A tryptophan in a loop is the most distinctive residue of this site on the YciI family protein from Acidobacteriaceae. It lies beside a largely hydrophobic surface built from helices and strands, where the binder, a 126-residue nanobody, placed its CDR3 loop. Every structure and binding effect described here was inferred by computation, not observed.

Target sequence: MSSSSPKRPDVPRNLKPYFLCLLKKGPRWNITEGNEDLMPKYLAWLRSETEARRILFAGPVTDRGDIIGIAVLAADTADEASAIADANPGIESGHFLAELHPCFLPALDGVKVEY

Starting nanobody: QVQLVESGGGLVQAGGSLRLSCAVSGRGFSRLNSGWFRQAPGKEREFVATIDAVDGSTLYADSVKGRFTISRDTAKNMVFLQMNSLKIEDTALYYCAVGIPWFDIRFVTKATFDYWGQGTQVTVSS

Folding the sequences together gives this model.
């Protein structure tokens, strides 16, 4: 519209706000009692949140460091992002810890996770 | 697509040995956990062994510890199960499986394996 707008040809035009969730080892990471159901519960929760589009995509980080996974959350505020993350069964149990970072990424409306 | 084909099954006397092989087609095998499961008629499929894609650690069912060894050759896209000191109760259809390495080996379950072979029969006779 305005002819005085600066030219920024190297800037992506479709950056939108999201939250980056870094899933990390929690304080109870090494606790093994009662763990046998955690993975099925976590995967079921992850599928549910992905189908609801509250999580756009997620996956494990496989270098065996302190960051064990990532997810991108469709949240407008830090409180909304925390509410999604805090419902993670591994967060509830203390095995995982979520570190949340507001970010801008290209639009993710078209990303599909196949089940 | 990832496809798995087991081989090496057969009839063997108790106390004997057998080596199962699993050929894994497709890209990314070196990045996937590998495992062996088995199923006797009328029973649920049970875990036998797994090897972690990232650090090579292994986990075995108590019933096979000290007798079975899982290994793999990532250059040839192969998974192996060396079975020694075989018992009649080891008789089963043995399945090779691969899956995403969700976290470390303590978190590996049947649910974390995404691709399965058709199975190879192992029959242990007296």
């Amino acid at each position: 519209m305005s002819s005085s707008s600066p030219k920024r040809p190297d800037v992506p035009r479709n950056l939108k706000p999201y939250f980056l969730c870094l899933l990390k080892k929690g304080p109870r990471w090494n606790i093994t009692e009662g763990n046998e159901d955690l993975m099925p519960k976590y995967l079921a929760w992850l599928r549910s949140e992905t189908e609801a589009r509250r999580i756009l995509f997620a996956g494990p980080v496989t270098d065996r460091g302190d960051i064990i996974g990532i997810a991108v959350l469709a949240a407008d505020t830090a409180d909304e992002a925390s509410a999604i993350a805090d419902a993670n069964p591994g967060i509830e149990s203390g095995h995982f810890l979520a570190e949340l970072h507001p970010c801008f990424l290209p639009a993710l409306d078209g990303v599909k996770v196949e089940y | 697509q990832v496809q798995l084909v087991e081989s090496g099954g057969g009839l063997v006397q108790a106390g004997g040995s057998l080596r199962l092989s699993c050929a894994v087609s497709g890209r990314g095998f070196s990045r996937l956990n590998s495992g062996w499961f088995r199923q006797a008629p009328g029973k649920e499929r049970e875990f036998v062994a797994t090897i972690d894609a990232v650090d090579g650690s292994t986990l075995y069912a108590d019933s096979v510890k000290g007798r079975f060894t899982i290994s793999r050759d990532t250059a040839k896209n192969m998974v192996f199960l060396q079975m020694n000191s075989l018992k009649i109760e080891d008789t089963a259809l043995y399945y090779c499986a691969v899956g995403i390495p969700w976290f470390d080996i303590r978190f590996v379950t049947k649910a974390t394996f995404d691709y399965w072979g058709q199975g190879t029969q192992v029959t242990v006779s007296s």

Numbering is sequential along each chain, not by an antibody scheme. All mutations were made in the nanobody, each time on the template, meaning the best design so far.

## Variant 1

Phe103Leu, Asp104Gly and Arg106Ser altered CDR3. Phe103 had packed against the target's Leu23, Trp29, Met39, Tyr42, Ile68 and Phe96, and its backbone hydrogen-bonded to Arg64. Asp104 had grazed Trp29 and Arg64, while Arg106 hydrogen-bonded to the Trp29 backbone. The predicted consequence for complex formation was a large loss. No reliable pose emerged; shrinking three side chains together may have removed too much of the interface.

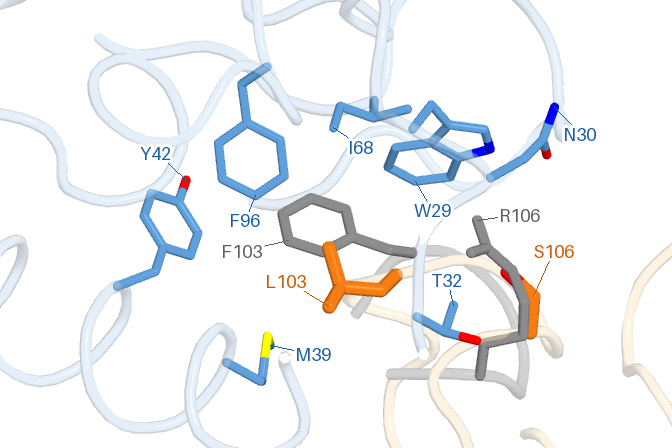
Phe103Leu and Arg106Ser near the target's Trp29, Met39 and Tyr42, with old side chains gray, new ones orange and target residues blue. Each close-up shows one of several predicted models, with close polar atoms joined by dashes; the discussion ignores those that don't recur across predictions.

## Variant 2

Phe107Tyr added a hydroxyl to a CDR3 ring that had rested on the target's Trp29, Met39 and Phe96. Modelled in complex, the variant was seemingly a weaker binder. Tyrosine hydrogen-bonded to the Trp29 backbone and packed on Trp29 and Thr32, but left Met39 and Phe96, while the binder's Phe103 lost Leu23. The hydroxyl probably drew the ring away from its hydrophobic partners.

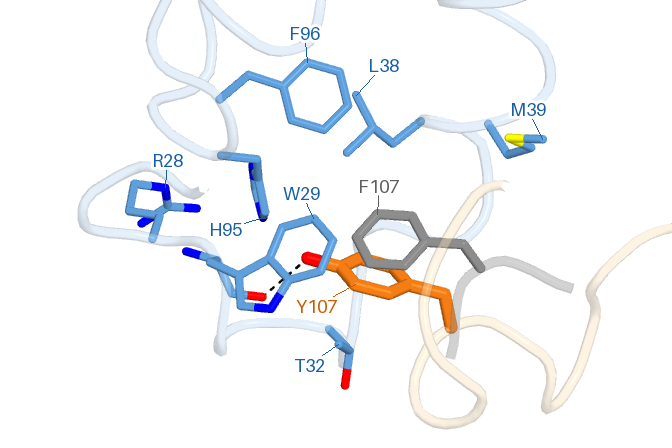
Phe107Tyr with the target's Trp29, Thr32, Met39 and Phe96.

## Variant 3

Val54Arg replaced a CDR2 residue lying against the target's Thr62 and Arg64. Phe103Gln and Asp104Glu changed the ring in the hydrophobic patch and its lightly engaged neighbour. In the prediction, these changes seemed to hurt badly. The complex could not be placed confidently. A polar amide among hydrophobic groups and a positive charge near Arg64 were both plausible causes.

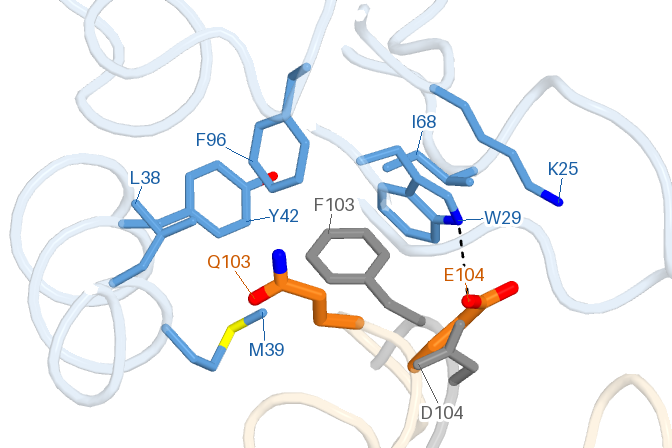
Phe103Gln and Asp104Glu near the target's Trp29, Tyr42 and Phe96.

## Variant 4

Pro101Trp, Trp102Leu and Asp104Gln came together in CDR3. Pro101 had touched the target's Thr62, and Trp102 had spanned Met39, Tyr42, Leu43, Leu46, Gly59 and Pro60. The computed outcome for engagement of the target was a heavy loss, with no dependable pose. Leucine probably could not cover the indole's broad footprint, though its effect was not isolated.

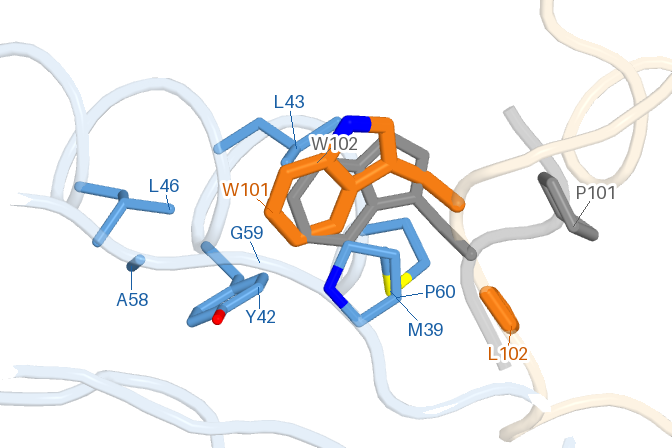
Pro101Trp and Trp102Leu near the target's Tyr42, Leu46 and Pro60.

## Variant 5

Pro101Arg, Asp104Tyr and Phe107Met replaced the proline on the target's Thr62 and two residues adjoining its Trp29. What they did, basically, was sharply reduce predicted binding. The binding geometry was unresolved, but giving up both a rigid proline and a flat ring may have loosened CDR3.

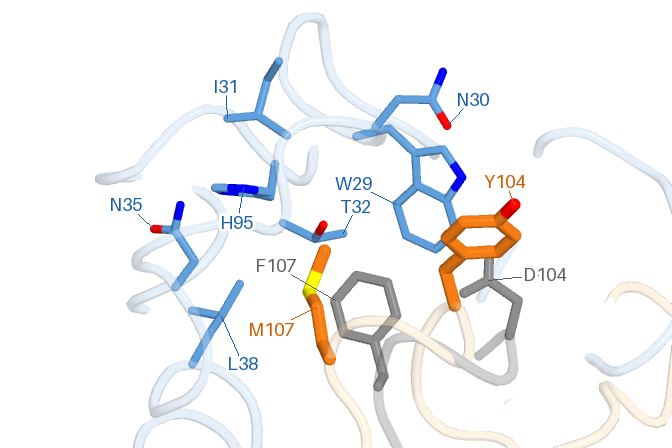
Phe107Met and Asp104Tyr near the target's Trp29, Thr32 and His95.

## Variant 6

Val54Asp, Asp104Val and Phe107Thr changed two residues bordering the target's Arg64 and the ring against its Met39 and Phe96. The modelled consequence for the complex was a steep loss, and no trustworthy arrangement was found. Threonine was perhaps too small and polar to replace that ring, although the other mutations could have contributed.

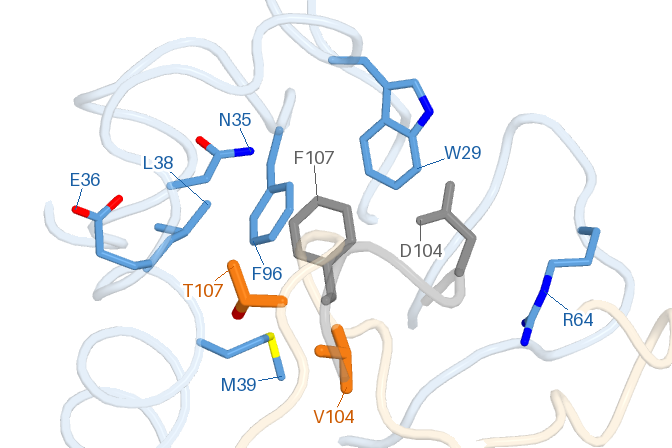
Phe107Thr and Asp104Val, laid onto the template's pose, near the target's Trp29, Met39 and Arg64.

## Variant 7

Arg31His altered a CDR1 residue that had brushed the target's Thr62, while Phe103Leu and Phe107Tyr changed both rings on its Trp29. As modelled, this variant appeared a much weaker binder. His31 made no stable contact, and Leu103 kept only the target's Trp29, Met39 and Phe96. Tyr107 hydrogen-bonded to the Trp29 backbone and packed on Trp29, Thr32, Leu38 and His95, while the binder's Arg106 moved its hydrogen bond to Asn30. The new contacts apparently could not offset thinner hydrophobic packing.

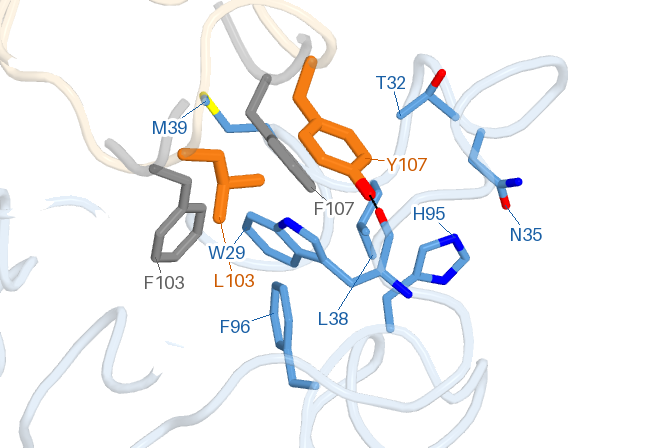
Phe103Leu and Phe107Tyr with the target's Trp29, Leu38, Met39 and Phe96.

## Variant 8

Asp52Val replaced the CDR2 residue that had formed a salt bridge with the target's Arg64. The change seemed to hurt predicted binding severely. Valine had no lasting target contact. The binder's Phe103 lost Leu23 and its backbone bond to Arg64, Phe107 traded Trp29 for Thr32, and Val54 gained Asp63. The damage may have come largely through displacement of the CDR3 rings.

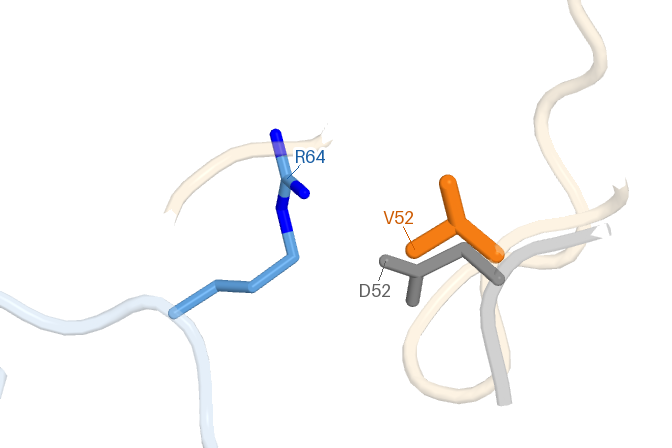
Asp52Val and the target's Arg64.

## Variant 9

Pro101Ile exchanged the CDR3 proline resting on the target's Thr62. The predicted outcome for target engagement was a loss. Isoleucine only skimmed Thr62 and Arg64, and the binder's Phe107 came off Phe96. Proline's constrained backbone probably helped position the residues that followed it.

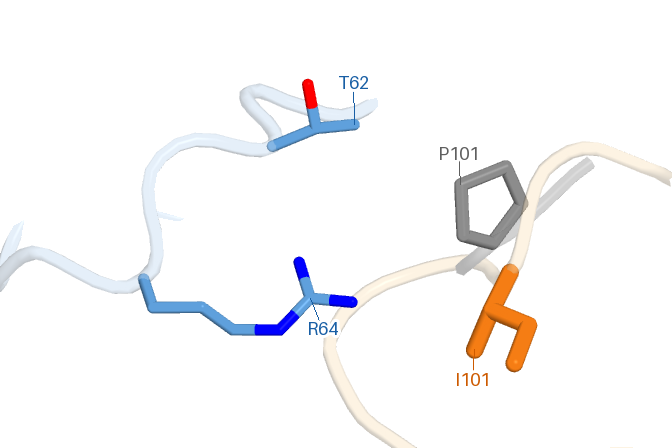
Pro101Ile with the target's Thr62 and Arg64.

## Variant 10

Pro101Ile returned with Arg106Pro and Ala111Val. The original CDR3 residues had, respectively, packed on the target's Thr62, bonded to its Trp29 backbone and grazed its Leu43. In essence, the set greatly reduced computed binding, leaving the pose uncertain. Removing one proline and introducing another may have reshaped the loop.

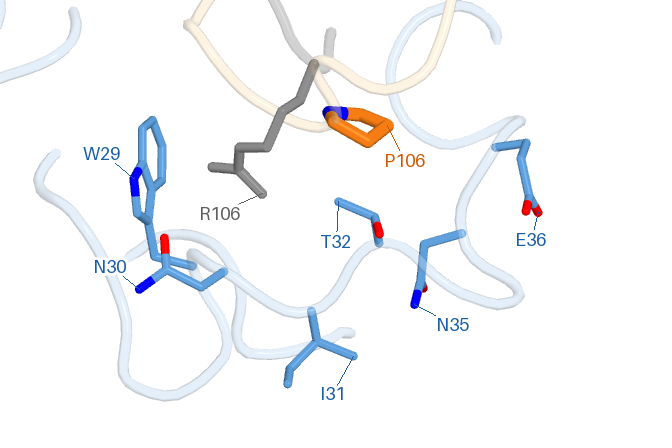
Arg106Pro near the target's Trp29, Asn30 and Thr32.

## Variant 11

Pro101Gln, Arg106Met and Phe107Tyr changed the contact with the target's Thr62 and two contacts with its Trp29. For complex formation, the predicted consequence was a major loss. No convincing pose was obtained. Methionine cannot donate arginine's side-chain hydrogen bond, which may have compounded the cost seen with Phe107Tyr alone.

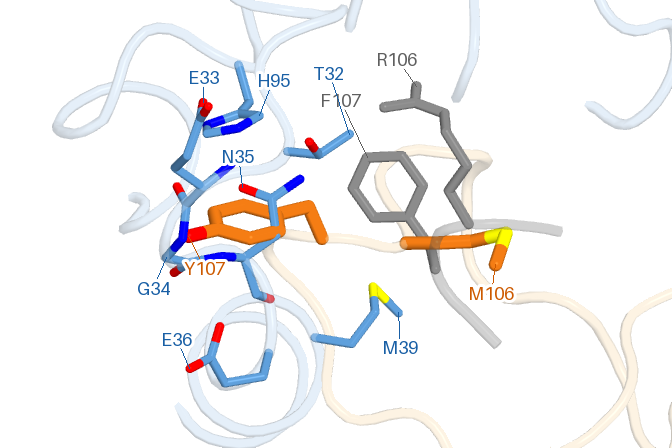
Phe107Tyr and Arg106Met, laid onto the template's pose, near the target's Thr32, Met39 and His95.

## Variant 12

Asp52Trp put a large aromatic in place of the salt-bridge partner of the target's Arg64. In the modelled complex, the variant was seemingly a stronger binder, and it became the template. Trp52 had no persistent target contact, and the binder's Phe103 lost its backbone bond to Arg64. However, Phe103 gained Pro60, Asp104 settled against Trp29 and Phe107 reached His95. The salt bridge was evidently dispensable; tryptophan's bulk may have supported CDR3 where valine could not.

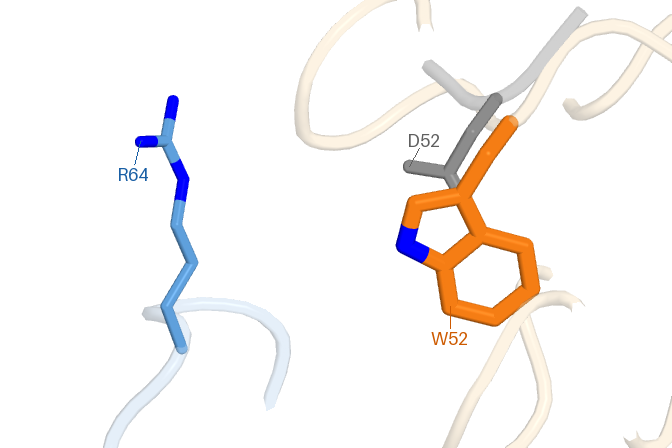
Asp52Trp and the target's Arg64.

## Variant 13

Gly28Phe, Arg106Pro and Thr109Ser were made on the new template. Gly28, in CDR1, had no steady contact. Arg106 had bonded to the target's Trp29 backbone and packed on Thr32, while Thr109 grazed Glu36, Met39 and Pro40. These changes seemed very harmful to predicted binding.

Pro106 merely skimmed the target's Trp29 loop, and neither Phe28 nor Ser109 engaged. The binder's Asp55 gained a salt bridge to Arg64, Ile105 reached Trp29, and Val54 shifted from Thr62 to Asp63. Meanwhile Asp104 lost Trp29 and Phe107 lost Met39, suggesting that CDR3 had slipped.

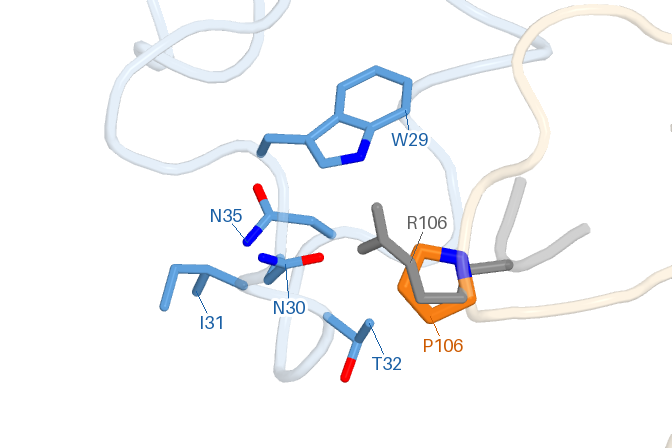
Arg106Pro with the target's Trp29, Asn30 and Thr32.

## Variant 14

Gly28Tyr, Ile100Pro and Thr109Asn changed the noncontacting CDR1 glycine, a CDR3 residue packed on the target's Pro60, and the threonine near its Glu36. The computed outcome for engagement was an improvement, and all three were carried forward. Asn109 hydrogen-bonded to the target's Glu36 backbone and packed on Pro40. Pro100 only brushed Pro60, and Tyr28 made no steady contact. The amide's reach or a stiffer loop could explain the gain, but neither was tested alone.

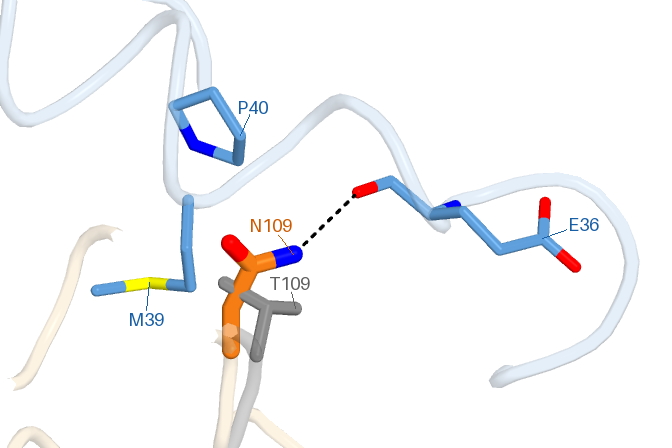
Thr109Asn with the target's Glu36, Met39 and Pro40.

## Variant 15

Ala53Pro and Val54Ile in CDR2 accompanied Asp114Ala in CDR3. Only Val54 had consistently touched the target, at Thr62 and Arg64. Their net effect was to boost predicted binding, and all three were kept. Ile54 retained the same partners, and the other two remained out of contact, so the contacts did not explain the gain.

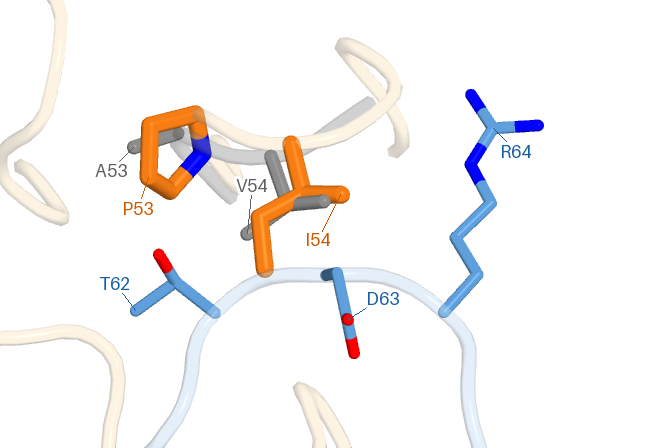
Val54Ile and Ala53Pro with the target's Thr62, Asp63 and Arg64.

## The resulting design

Variant 15 was the best overall, carrying Gly28Tyr, Asp52Trp, Ala53Pro, Val54Ile, Ile100Pro, Thr109Asn and Asp114Ala. It had a confidently modelled interface and was predicted to bind far better than the start.

Final nanobody: QVQLVESGGGLVQAGGSLRLSCAVSGRYFSRLNSGWFRQAPGKEREFVATIWPIDGSTLYADSVKGRFTISRDTAKNMVFLQMNSLKIEDTALYYCAVGPPWFDIRFVNKATFAYWGQGTQVTVSS

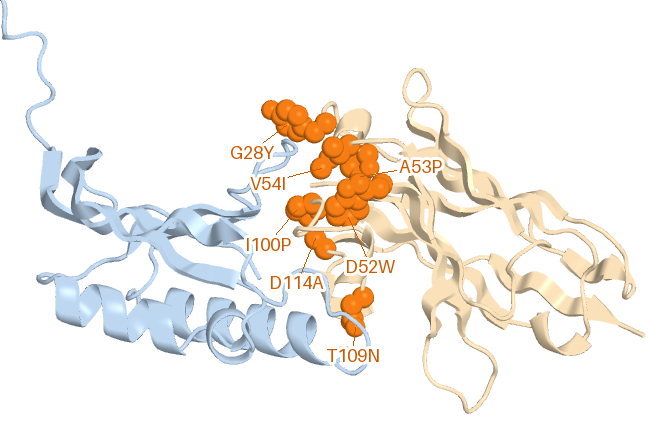
The final complex, with the target pale blue, the binder pale orange and the mutated side chains as orange spheres.

## What the target wants

The predictions favored an aromatic CDR3 core: Trp102 across the target's helical face and Pro60, Phe103 against its Leu23, Tyr42 and Ile68, and Phe107 on its Trp29, Met39 and Phe96. Around these, they favored a rigid Pro101 and hydrogen-bond donors, Arg106 and Asn109, directed at the target's Trp29 and Glu36 backbones. In CDR2, the preferred design had bulky Trp52 and a branched hydrophobic residue at 54 against the target's Thr62 and Arg64.

Single mutations argued against Val52, Ile101 and Tyr107. Smaller or polar replacements for the core rings, and proline at 106, also fared poorly in the predictions, though only combinations tested them. Overall, the models favored preserving aromatic packing over gaining a polar contact at its expense.